Interviewer: The target is an anti-sigma factor antagonist from Actinomycetota: MDVDISYPGEDAAVVSVRGALDIDTASEVRAAFDTLSDRAVIRIVADLTGLEFCDSIGLSTLIVAHRRCTDAGGWVRIAGPAPFLVRLLSVVGVAEAVSMYKTVDGAVRGDADQLVPPYKDDLAA

The starting design is a 77-residue minibinder: SSEKIRLYRRILRILRRLFISVIDEFSEVEEKRETEEEERLYYALKRLIQRLFYAIIRLKRILARLEEEEEEEEEEQ

Predicted starting complex, target first:
């Protein structure tokens, strides 16, 4: 599992996560979000294009980051979620609060044409 | 039946709210883990997050099956 921070401009940061995000690896992702919080960065793209697996503890790191940023007037956006992750976020009711984008660049800019809709069989209507 | 489906949808909404609330508490305890009591609470909340996650998934499966069964009953009438 690899975690990287980059700064594409527009006062946003990108946290790129590759491999598995779970109980064994959540601390590294959490540390990346903490680093950004310490720098007062409140607009974050979670780049999940390389994410292969996510469990409930791993998911909690994204939810916490989202709430922290929104409480501060910012946002967290997800980029490049595989179909399994779109379904997971929709099932637990998070996809309505955390916007998902096809690409990192789309998430950074907030391009409406890049939005990924929640899973259509979502019962959270 | 449609009453069972409505009940399970209500339960699902409750579980989702609880899931988020427990995660919020977990993050607060995680930032301030200094005592043995706080450490125990941390692991208890972690387990609860996992249990709620699987409960939500199981309930979604049950709902999908019930909705499919109701559609079949309507087609037979």
């Amino acid at each position: 599992m690899d975690v990287d921070i980059s700064y594409p401009g527009e006062d946003a940061a990108v946290v790129s996560v590759r491999g598995a995000l779970d109980i064994d690896t959540a601390s590294e992702v959490r540390a990346a979000f903490d680093t950004l919080s310490d720098r007062a960065v409140i607009r974050i793209v979670a780049d999940l294009t390389g994410l292969e697996f996510c469990d409930s503890i791993g998911l909690s790191t994204l939810i916490v980051a989202h709430r922290r940023c929104t409480d501060a007037g910012g946002w967290v956006r997800i980029a490049g979620p595989a179909p399994f992750l779109v379904r997971l976020l929709s099932v637990v009711g998070v996809a309505e609060a955390v916007s998902m984008y096809k690409t990192v660049d789309g998430a950074v800019r907030g391009d409406a044409d890049q939005l990924v809709p929640p899973y259509k069989d979502d019962l959270a209507a | 039946s449609s009453e069972k489906i409505r009940l399970y949808r209500r339960i699902l909404r409750i579980l989702r709210r609880l899931f988020i609330s427990v995660i919020d508490e977990f993050s607060e305890v995680e930032e301030k883990r200094e005592t043995e009591e706080e450490e125990r609470l941390y692991y208890a909340l972690k387990r609860l997050i996992q249990r709620l996650f699987y409960a939500i998934i199981r309930l979604k499966r049950i709902l999908a099956r019930l909705e499919e069964e109701e559609e079949e009953e309507e087609e037979e009438q």

Where do they meet?

Designer: The binder's two helices cover a largely helical surface. Target Ile23, Ile57, Ile63, Val64, Leu88, Val91 and Val92 make it hydrophobic, while Arg30, Arg67 and Arg68 add positive charge. All structures and mutation effects here are inferred from computational predictions, not measured.

Interviewer: What does K46R do? In the binder's second helix, Lys46 lies against target Ile23 and Ile57.

Designer: It is predicted to strengthen binding greatly, and this design becomes the parent sequence. Arg46 touches the same isoleucines, so new partners don't explain the gain. Its broad, flat guanidinium group may cover them better than lysine can.

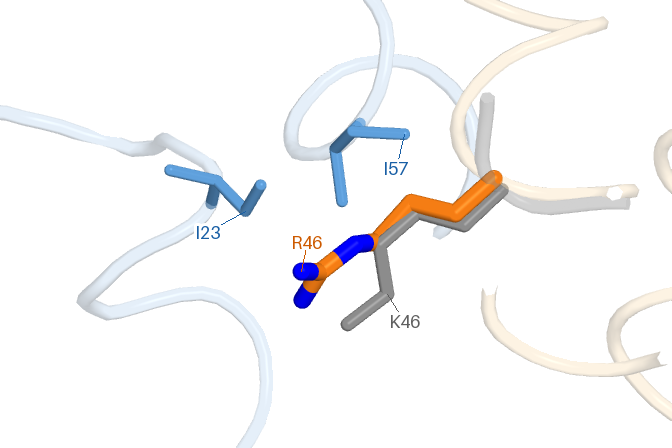
K46R beside target Ile23 and Ile57, with the old side chain gray, the new one orange and target residues blue. Only one of the repeated predictions is pictured each time, with dashes for its possible hydrogen bonds; the text follows the consensus of the predictions, so the two can differ.

Interviewer: What about R46K+F53W+R61K? Besides restoring lysine, it changes Phe53, which contacts target Ser56, Leu88 and Val92, and Arg61, which has no regular partner.

Designer: The design underperforms badly in silico, with no reliable placement on the target. Giving up Arg46 could account for the drop. Tryptophan may also be too bulky, but its effect isn't isolated.

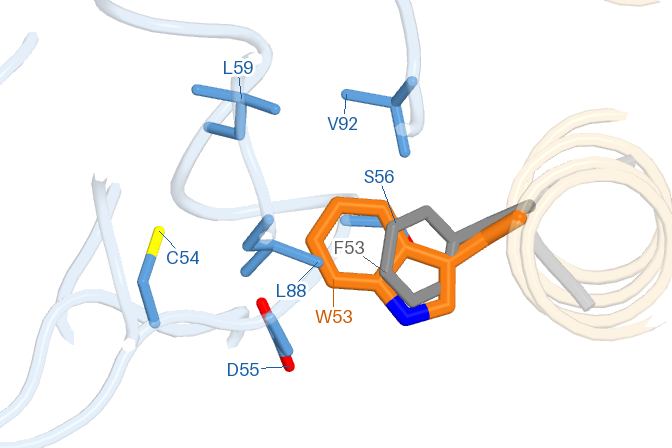
F53W with target residues including Ser56, Leu59, Leu88 and Val92.

Interviewer: E30M+R46I+F53G changes two of those positions again, plus first-helix Glu30, which forms a salt bridge with target Arg30. How does it fare?

Designer: It is predicted to be strongly deleterious, and the binding geometry becomes uncertain. Methionine has no charge, isoleucine lacks arginine's reach, and glycine removes a ring while loosening the helix. Any of these could contribute.

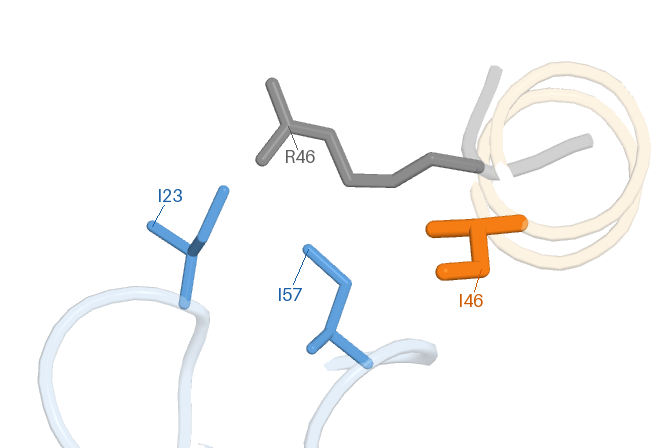
R46I beside target Ile23 and Ile57.

Interviewer: And F19Y+Q50N+R65Q? Binder Phe19 touches target Val92, Gln50 touches target Ile57, and Arg65 makes no lasting contact.

Designer: That combination is expected to hurt considerably. Tyr19 still meets Val92, and Asn50 trades Ile57 for a hydrogen bond to target Ser56. Binder Asp24 also loses its packing against target Arg67. The hydrogen bond may not repay the lost packing, or tyrosine's hydroxyl may sit poorly in nonpolar surroundings.

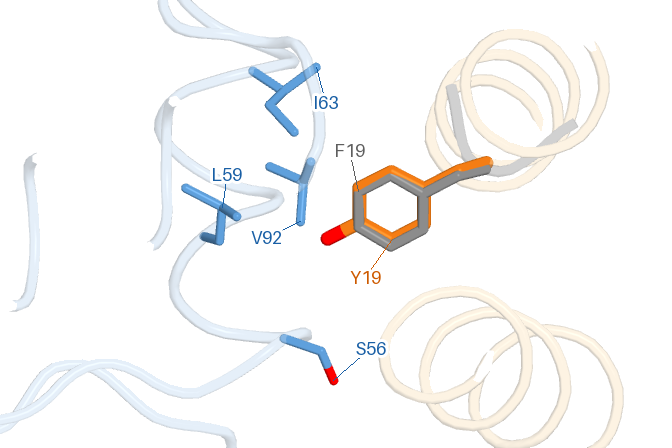
F19Y among target Ser56, Leu59, Ile63 and Val92.

Interviewer: D24N+R46K+R61Y revisits binder positions 46 and 61 and replaces Asp24, the salt-bridge partner of target Arg67. What follows?

Designer: Predicted binding weakens sharply. Asn24 stays against Arg67 without the charge pairing, Lys46 keeps both isoleucines, and Tyr61 finds no partner. Binder Gln50 loses target Ile57. The return to lysine may be explanation enough, so this says little about Asp24.

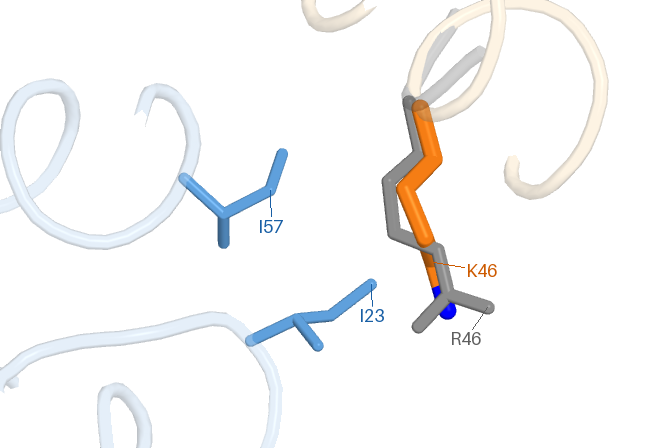
R46K next to target Ile23 and Ile57.

Interviewer: What about E30H alone, at the glutamate paired with target Arg30?

Designer: It is predicted to destabilize the complex markedly. His30 still touches Arg30, but the salt bridge is gone. Binder Phe19 gains target Leu59, while binder Glu31 comes close to target Asp34. In this parent sequence, losing an attraction while bringing two acids together may be the cost.

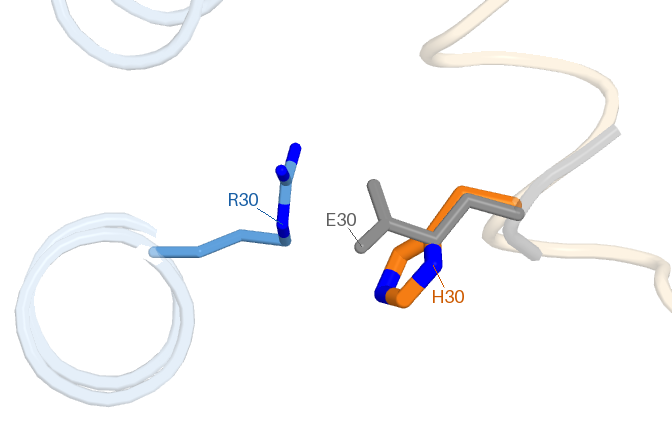
E30H beside target Arg30.

Interviewer: R46F puts a ring where arginine meets target Ile23 and Ile57. What is the prediction?

Designer: Strongly deleterious, with no dependable bound arrangement. Hydrophobic neighbors don't guarantee that a hydrophobic replacement fits. This position may need arginine's combination of length, flexibility and a flat, charged tip.

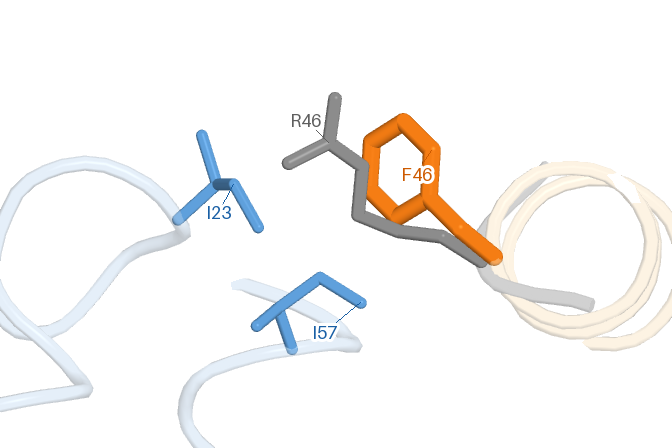
R46F with target Ile23 and Ile57.

Interviewer: How about D24Y+F26Y+E31R, all in the first helix? Asp24 and Glu31 form salt bridges with target Arg67 and Arg68, respectively, and Phe26 grazes target Ser60.

Designer: This design outperforms the parent sequence in silico and replaces it, keeping Arg46. Tyr24 rests on target Ile63 and Arg67, Tyr26 brushes target Arg30, Ile57 and Ser60, and Arg31 sits near the like-charged Arg68. Tyr24's wider packing plausibly outweighs the lost salt bridges, though no single mutation can be credited.

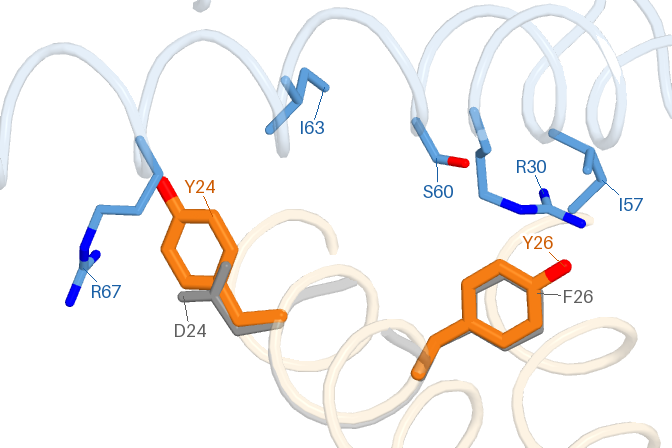
D24Y+F26Y with target Arg30, Ile57, Ser60, Ile63 and Arg67.

Interviewer: What does A64V do, at a second-helix alanine with no consistent target contact?

Designer: It is predicted to be neutral and isn't kept. Binder Phe19 picks up target Leu59, but the valine itself stays off the interface, which probably explains the indifference.

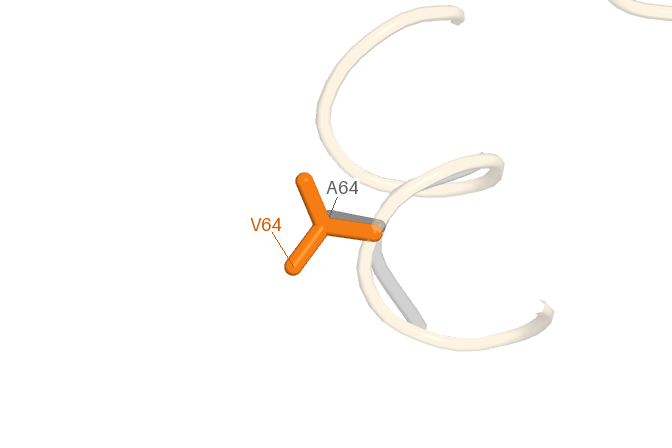
A64V, with no target residue near enough to draw.

Interviewer: And I57F, where the binder's Ile57 leans on target Val91?

Designer: Predicted binding is about the same, so isoleucine stays. The ring only skims Val91, suggesting that close packing from this position matters little.

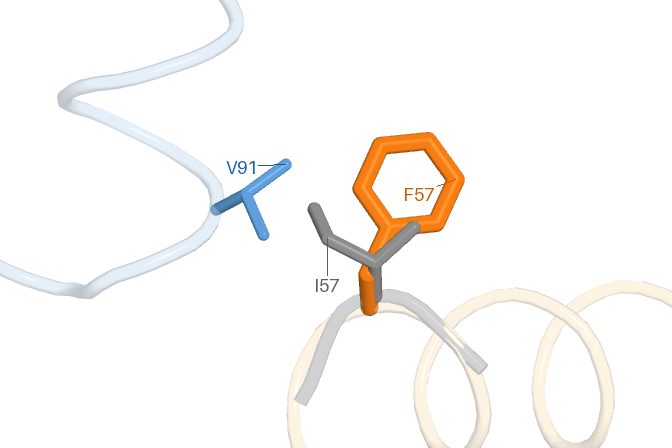
I57F near target Val91.

Interviewer: In S27D+E30H+E76Q, binder Ser27 starts against target Val64, Glu30 pairs with target Arg30, and Glu76 has no stable partner. What happens?

Designer: The set is predicted to be neutral and isn't carried forward. Asp27 and His30 keep the packing contacts, and binder Arg31 gains a salt bridge to target Asp34. That may be why histidine is tolerated here: position 31 now attracts the aspartate instead of repelling it. The accompanying mutations could also contribute.

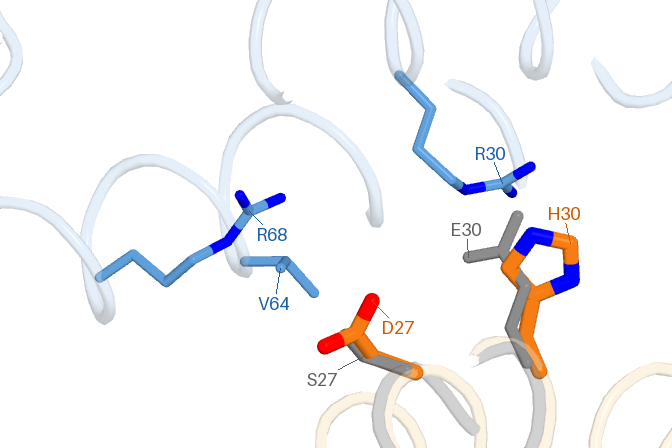
S27D+E30H with target Arg30, Val64 and Arg68.

Interviewer: What about I23S? The binder's Ile23 sits against target Ser60 and Ile63.

Designer: It is expected to hurt. Ser23 keeps only Ser60, and binder Tyr24 loses Ile63 too. Binder Phe19 reaches Ile63 instead, while Ser27 and Glu28 make polar contacts with target Arg68. These apparently cannot replace a branched hydrophobic side chain.

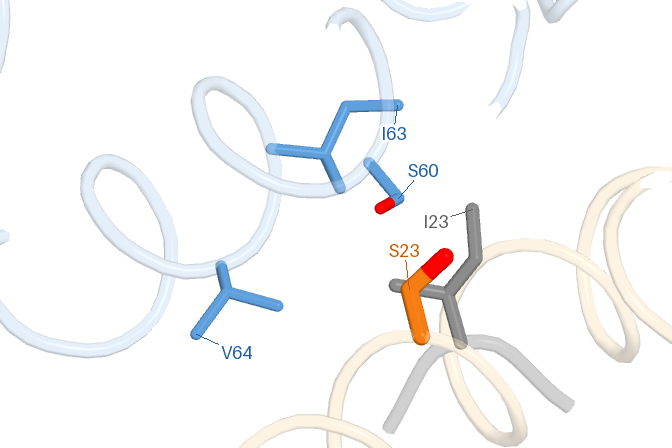
I23S beside target Ser60, Ile63 and Val64.

Interviewer: And E67Q, at a binder glutamate in marginal contact with target Asp121?

Designer: No real change is predicted, and the parent sequence stands. Gln67 has no persistent contact, and so faint an encounter between acids probably counts for little.

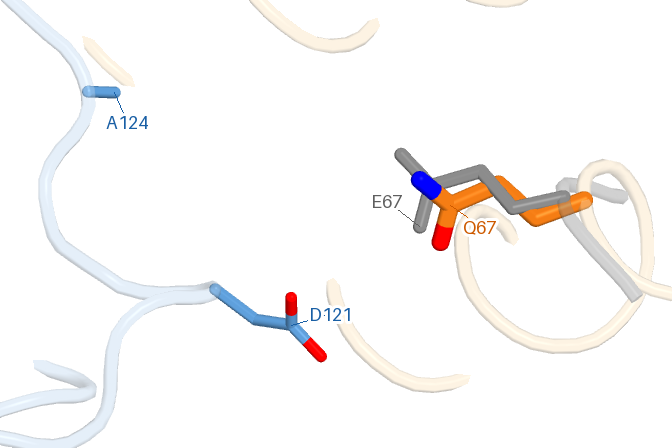
E67Q near target Asp121 and Ala124.

Interviewer: How does Y24R+E30D+I49Y do? Binder Tyr24 covers target Ile63 and Arg67, Glu30 pairs with target Arg30, and Ile49 contacts target Ser56 and Ile57.

Designer: It is predicted to weaken binding severely, and the binder shifts. Arg24 faces the positive Arg67, the shorter Asp30 loses Arg30, and Tyr49 leaves Ile57, keeping Ser56 and hydrogen-bonding to target Ser60. Binder Ile20 also loses target Ile63, and Arg46 loses target Ile23. Repulsion, shortened reach and added bulk may all play a part.

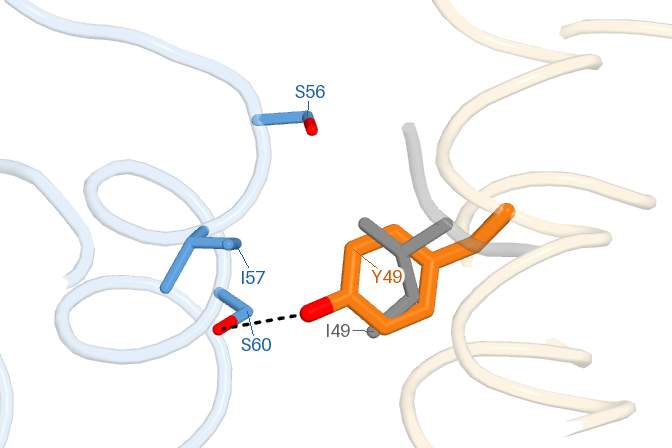
I49Y with target Ser56, Ile57 and Ser60.

Interviewer: What about K60H? In the parent sequence, Lys60 forms a salt bridge with target Asp121.

Designer: It is expected neither to help nor to hurt, and isn't adopted. His60 settles against target Val91, while binder Phe19 and Ile56 gain target Leu59 and Val92, respectively. The added packing may offset the lost salt bridge.

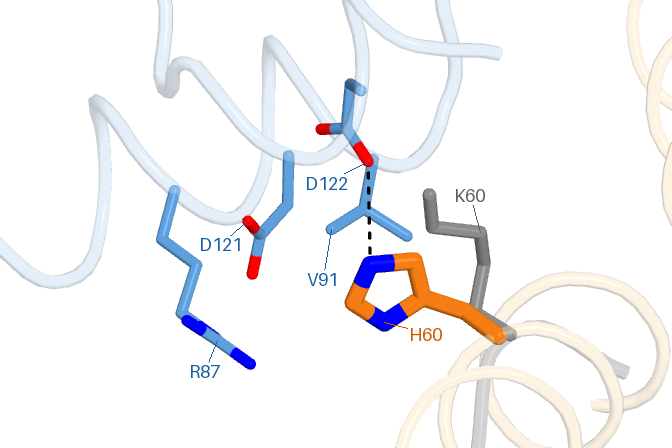
K60H among target Arg87, Val91, Asp121 and Asp122.

Interviewer: R9E+K60Y+E67R changes both of those binder residues near target Asp121, along with Arg9, which lacks a regular contact. What results?

Designer: This is predicted to be neutral, leaving the parent sequence in place. Glu9 remains unengaged, Tyr60 meets target Val91 and Leu123, and binder Arg67 touches Leu123 and hydrogen-bonds to the backbone of target Asp122. The target's tail may be too mobile for extra contacts there to add much.

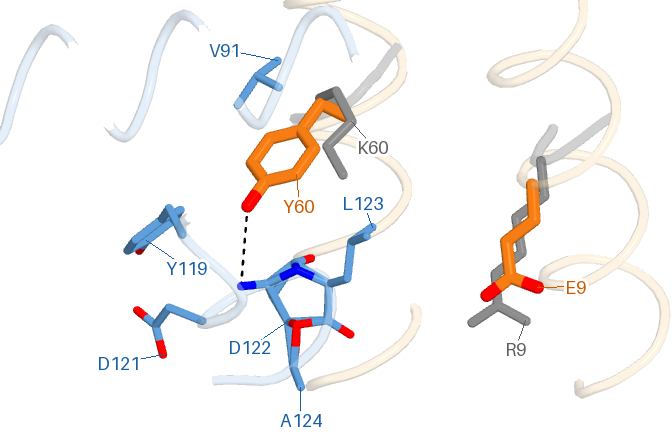
K60Y+R9E with target residues including Val91, Asp121, Asp122 and Leu123.

Interviewer: Which design comes out best overall?

Designer: The one carrying D24Y+F26Y+E31R+K46R, which far outperforms the start in silico and has a confidently predicted interface: SSEKIRLYRRILRILRRLFISVIYEYSEVERKRETEEEERLYYALRRLIQRLFYAIIRLKRILARLEEEEEEEEEEQ

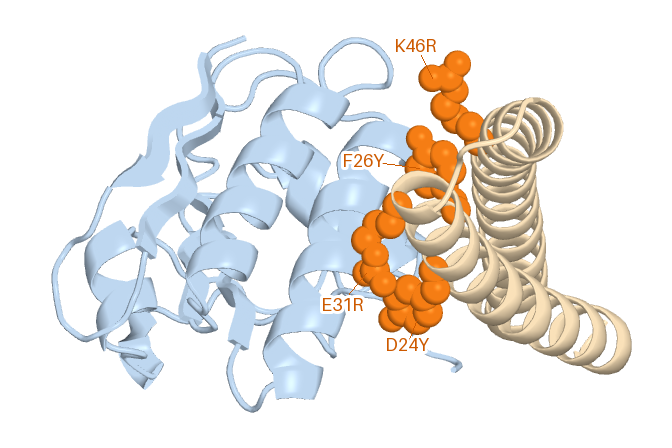
The final complex, with the target pale blue, the binder pale orange and side chains that differ from the start as orange spheres.

Interviewer: So what does this target want from a binder?

Designer: Most clearly, the predictions favor arginine at binder position 46, against target Ile23 and Ile57, and a hydrophobic residue such as isoleucine at 23, against target Ile63. They favor Tyr24, Tyr26 and Arg31 as a group. Glutamate at 30 suits target Arg30, though its importance appears to depend on its neighbors.

In the modelled interface, binder Phe19, Ile20, Ile49, Phe53 and Ile56 supply nonpolar packing, Gln50 rests on target Ile57, and Arg16 hydrogen-bonds to the backbone of target Ser90 and Val91. Binder positions 57, 60, 64 and 67 tolerate the mutations tried, without gain.

The predictions disfavor lysine or phenylalanine at 46 and serine at 23. Arginine at 24, tyrosine at 19 or 49, and replacements for Phe53 also look worth avoiding, though that evidence comes only from combined mutations.